An arginine projecting from a helix, with glutamates and a tryptophan nearby, marked the binding site on the target, S-adenosylmethionine tRNA ribosyltransferase from Bacteroidota. The design set against it was a helical minibinder of 76 residues.

The target sequence, possibly a single domain of the enzyme, was: MPNIPQTILAKATQRGPDKSTCPSEIARELFPANWRKHMQEVRDAAVDLHKTGKVIITQKGQPVDVDNIKGPIRIKIN

The starting binder sequence was: SNPIVQAINQELFKQMKQLGLPDYFTELDDFDAKLVKQMSQTPPGQQQQMKKKLRKKMRRFLKRIQRKAKRRAQQQ

Nothing was measured: all structures were predicted, and every statement about binding was inferred from them.

In the starting model, that arginine, target R28, lay against the binder's N9 and F13 on helix 1 and its L28 and D29 on helix 2. Binder Q6 and Q10 reached the target loop at A33 and P32, while binder D23 and D32 paired with target R74 and R36. Each candidate was made from the best design so far, called the parent sequence, and compared with it.

The swap D29N, on helix 2, gave a candidate predicted to bind far more weakly. The aspartate had formed a salt bridge with target R28, hydrogen-bonded to S24 and rested against W35. With asparagine, the binder could not be placed reliably. Since the two side chains are similar in size, the lost charge was the likely cause.

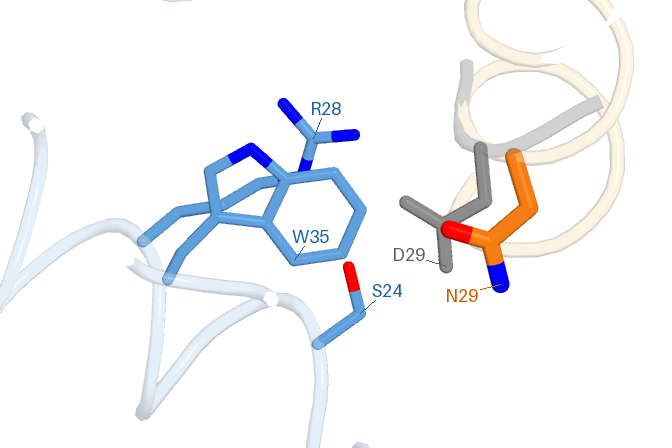
Binder D29N laid onto the parent pose, with the old side chain in gray, the new one in orange and target S24, R28 and W35 in blue. Each close-up shows one of several predicted models, with close polar atoms joined by dashes; a bond that most other predictions lack is treated as absent in the text.

One turn along, D32K was expected to make a much weaker binder. D32 had formed a salt bridge with target R36, and no dependable pose emerged for the variant. Lysine probably turned that attraction into repulsion.

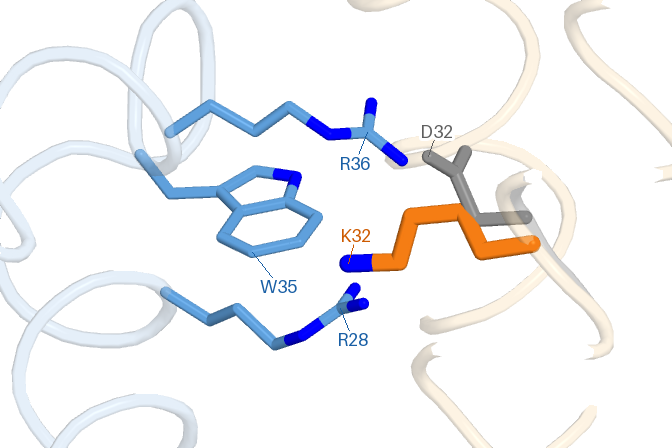
Binder D32K laid onto the parent pose, beside target R28, W35 and R36.

With L28E, predicted binding was far weaker. The leucine had lain against target R28, and its replacement left the docking uncertain. Although glutamate can pair with arginine, this position appeared to need nonpolar contact instead.

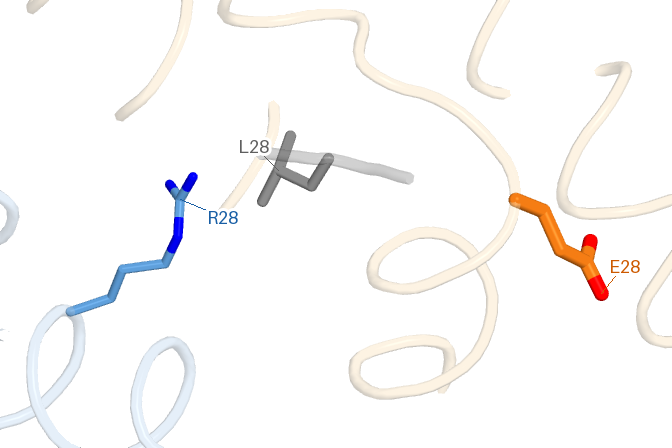
Binder L28E laid onto the parent pose, beside target R28.

The L28I candidate was predicted to bind more weakly, though the loss was smaller than with glutamate. It too lacked a trustworthy pose. Isoleucine keeps the hydrophobicity but branches closer to the backbone, so leucine's fit against target R28, or its greater preference for helices, may have mattered.

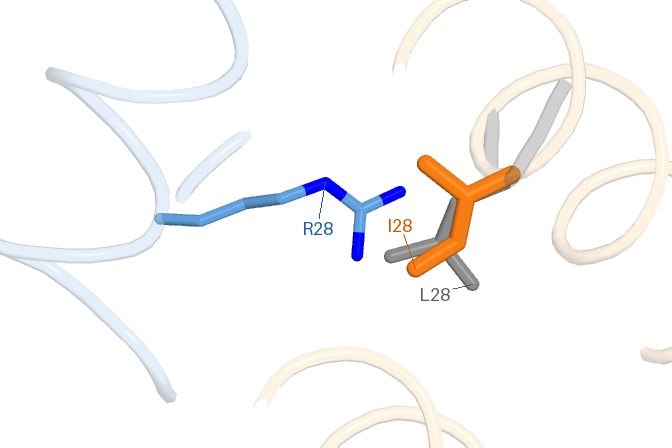
Binder L28I beside target R28.

On helix 1, F13D was expected to yield a far weaker binder. The phenylalanine had covered target R28 and E29, whereas the variant found no convincing placement. Aspartate presumably gave up a broad packing surface while bringing negative charge close to the target's E29.

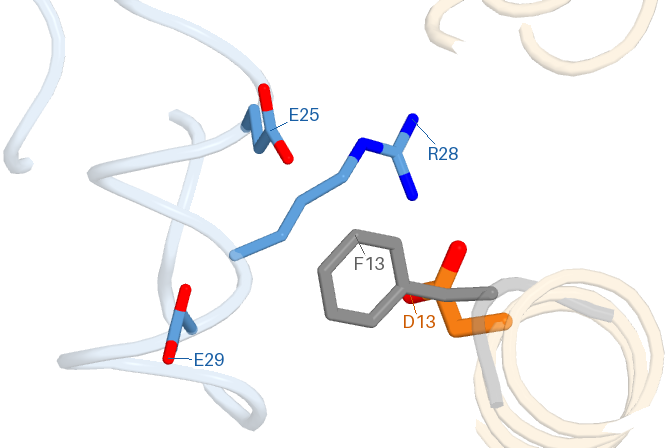
Binder F13D laid onto the parent pose, with target E25, R28 and E29.

F25D, on helix 2, was predicted to bind much more weakly. The ring had rested on target E25, and without it the complex could not be modelled with confidence. Lost packing and repulsion between acids were both plausible causes. The starting design therefore remained the parent sequence.

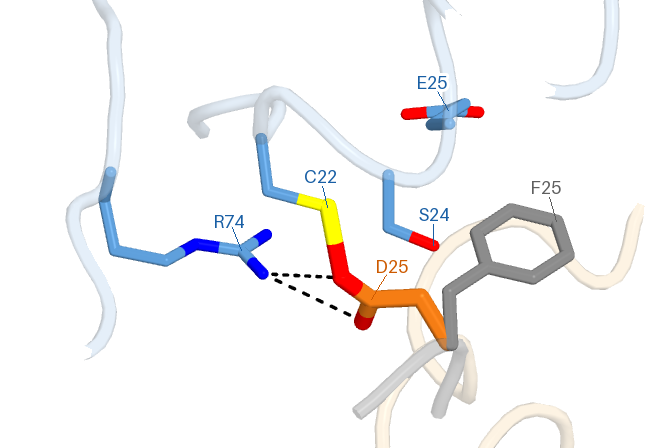
Binder F25D with target C22, S24, E25 and R74.

Q6N, on helix 1, was predicted to bind more tightly and was carried forward. Glutamine had touched target A33 and hydrogen-bonded to its backbone, while asparagine bonded to target R36 instead. The amide, now on a side chain one carbon shorter, seemed to have found a better-placed partner.

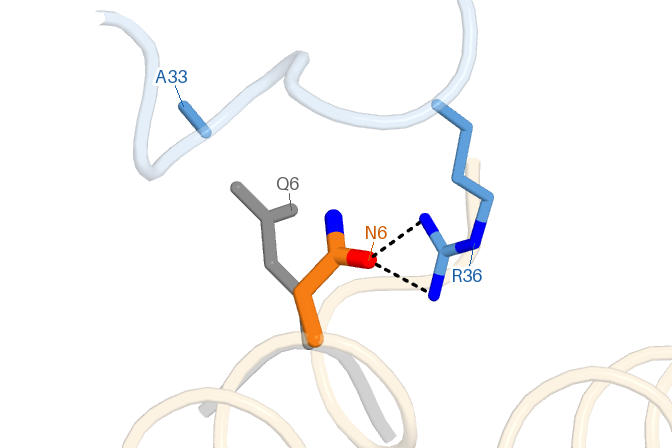
Binder Q6N with target A33 and R36.

The candidate bearing F13W was expected to be a weaker binder than this new parent sequence. Phenylalanine had contacted target E25, R28 and E29, but tryptophan kept only R28 and E29, and binder Q10 lost its hydrogen bond to the backbone of target P32. The larger ring may have nudged helix 1 out of position.

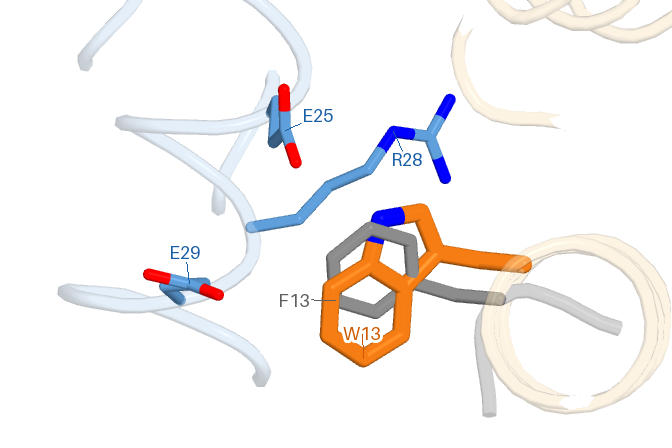
Binder F13W with target E25, R28 and E29.

For F25N, the prediction was far weaker binding. The ring had packed against target C22 and E25 in the parent sequence, and asparagine reached only C22. Binder T26 also lost contact with target P72, as did binder D29 with target W35. Because a neutral replacement fared poorly just as an acidic one had, the missing ring seemed a better explanation than charge alone.

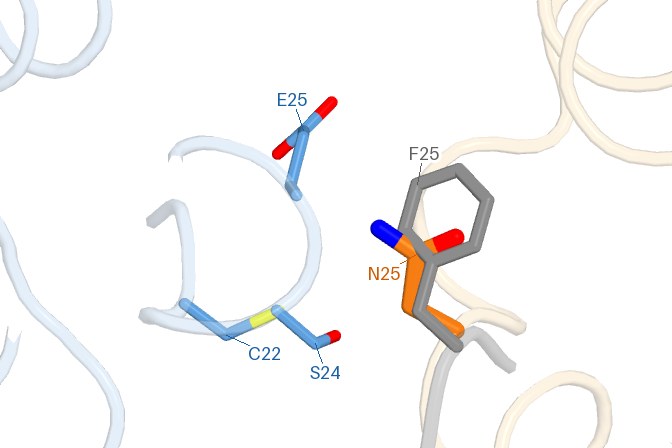
Binder F25N with target C22, S24 and E25.

N9E and K17M, made together on helix 1, were predicted to weaken binding. Position 9 traded a hydrogen bond to target R28 for a salt bridge with R36, while position 17 gave up a salt bridge with target E29 and merely grazed E25. On helix 2, F25 gained packing against target S24 and R28, and D32 gained a salt bridge with R28. On helix 1, however, N6 and Q10 lost their hydrogen bonds to target R36 and P32, and F13 left target E25. Those losses may have outweighed the gains, but neither swap could be blamed alone.

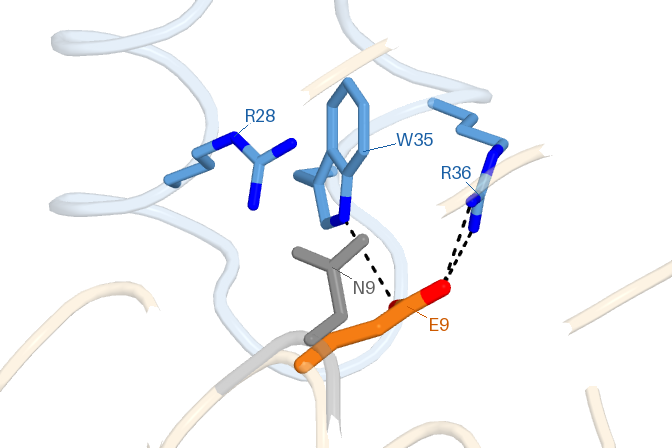
Binder N9E with target R28, W35 and R36.

The pairing of T26D with K51R was expected to give a stronger binder, and both swaps entered the parent sequence. Position 26, on helix 2, lay against target P72 before and after, and position 51, on helix 3, had no lasting contact with the target in either form. The contacts did not explain the gain, and neither swap was tested separately.

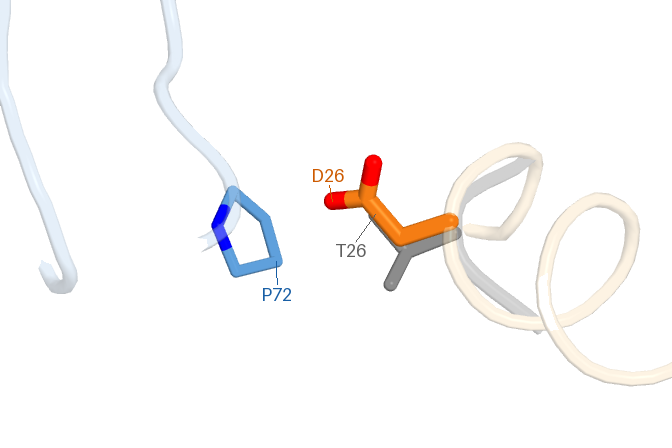
Binder T26D beside target P72.

N9T led to tighter predicted binding and was retained. Asparagine had hydrogen-bonded to target R28 and leaned on W35, whereas threonine only brushed R28 and R36. Its neighbours gained, however: binder N6 bonded to the backbone of target P32, and binder Q10 to both the backbone and side chain of target R28. Threonine may have helped by leaving that arginine available to Q10.

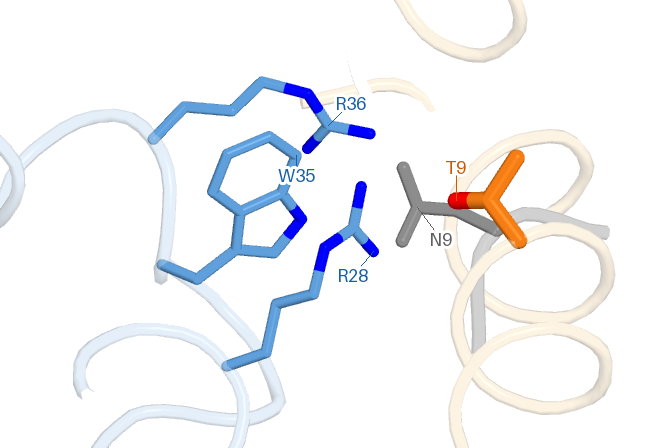
Binder N9T with target R28, W35 and R36.

The D26L candidate was expected to be a stronger binder and became the parent sequence. Where aspartate had touched only target P72, leucine spanned C22, P72 and R74. The backbone of binder D23 gained a hydrogen bond to target R74, although binder F25 lost contact with target C22. A larger nonpolar side chain apparently filled this patch better.

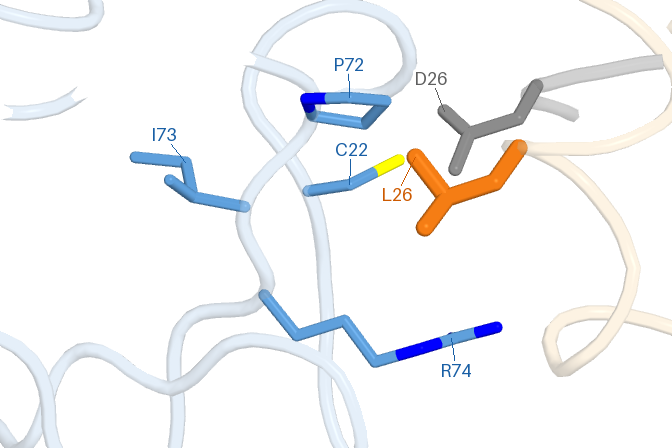
Binder D26L with target C22, P72, I73 and R74.

Restoring asparagine through T9N was predicted to make binding far weaker. Threonine had scarcely touched target R28 and R36, yet the reverted binder had no reliable pose. The direction agreed with the idea that asparagine competed with Q10 for target R28, but the contacts did not account for so large a loss, as earlier designs had docked with N9.

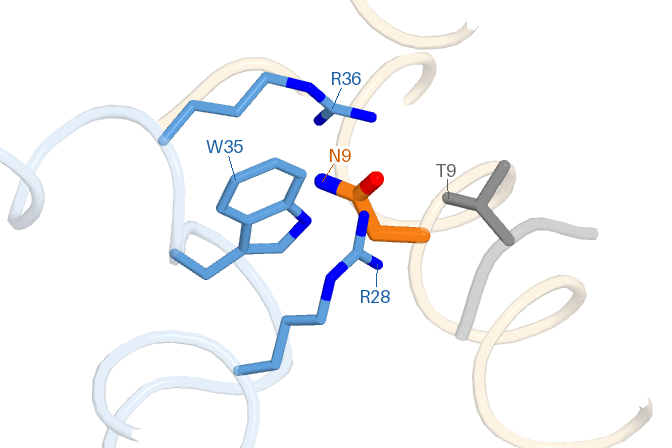
Binder T9N laid onto the parent pose, with target R28, W35 and R36.

Further along helix 2, V36Y was expected to produce a weaker binder. Valine had made only glancing contact with target R36, and tyrosine made no persistent contact at all. The added bulk brought no new interaction, and the reason for the decline remained unclear.

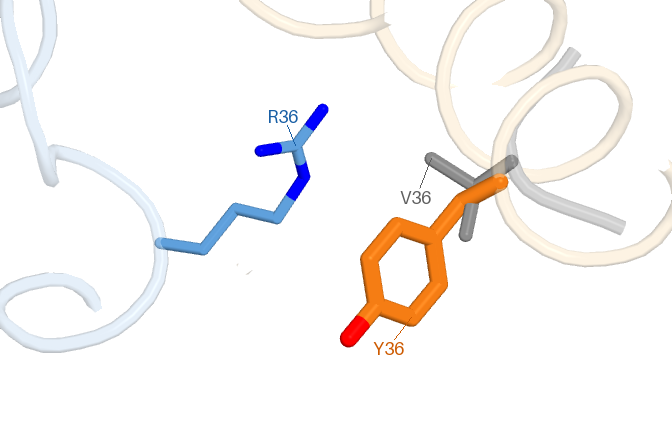
Binder V36Y beside target R36.

A candidate combining F25Q and L26G was predicted to bind much more weakly. Glutamine still met target E25, and it added contact with C22 and a hydrogen bond to S24, but glycine abandoned the leucine's packing against target C22, P72 and R74. Hydrogen bonds from binder N6, Q10 and D23 to target R36, P32 and R74, respectively, also disappeared. Lost hydrophobic bulk and a helix loosened by glycine could both have contributed, though their shares could not be separated.

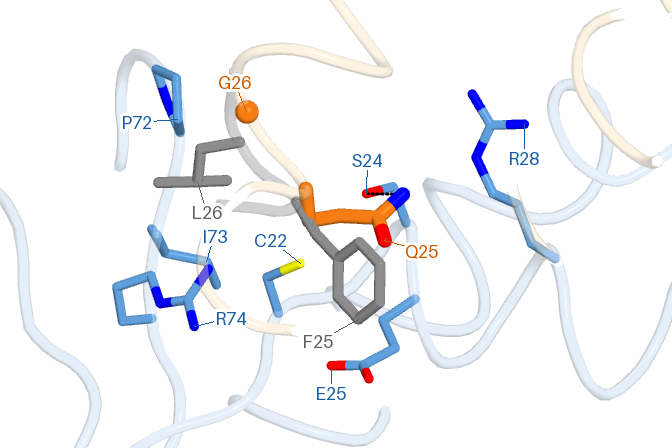
Binder F25Q and L26G with target C22, S24, E25, R28, P72, I73 and R74.

The best design overall was the D26L candidate, which differed from the start by Q6N, N9T, T26L and K51R. Its interface was modelled with confidence, and it was predicted to bind far more tightly than the starting design.

Its sequence was: SNPIVNAITQELFKQMKQLGLPDYFLELDDFDAKLVKQMSQTPPGQQQQMRKKLRKKMRRFLKRIQRKAKRRAQQQ

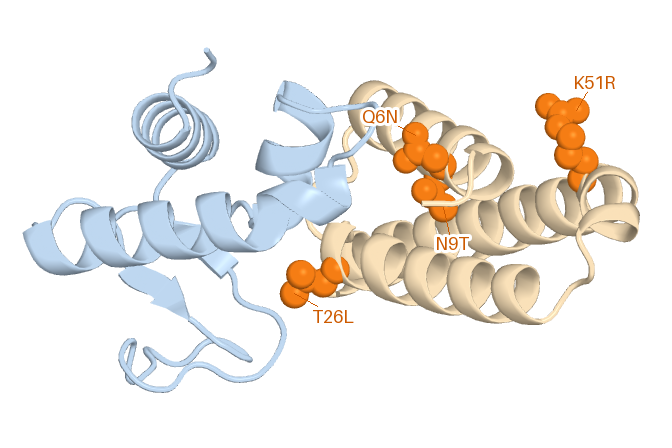
The whole final complex, with the target in pale blue, the binder in pale orange and the side chains that differ from the start as orange spheres.

Taken together, the predictions favored a binder that met this target's arginines with both charge and packing. On helix 2, this meant aspartates at 29 and 32 opposite target R28 and R36, leucine at 28 against R28, phenylalanine at 25 over target E25, and leucine at 26 across target C22, P72 and R74. On helix 1, they favored phenylalanine at 13, asparagine at 6 and threonine at 9, an arrangement in which N6 and Q10 hydrogen-bonded to the target between R28 and R36. In the binder's loop, P22 rested on target R15 and D23 paired with target K19, although neither was varied.

The predictions disfavored neutralizing the binder's D29, reversing the charge of D32, and placing acids at 13, 25 or 28 or a small polar residue at 25. Even the conservative swaps F13W and L28I were expected to weaken binding, which suggested that these packing positions needed a particular shape as well as a hydrophobic side chain.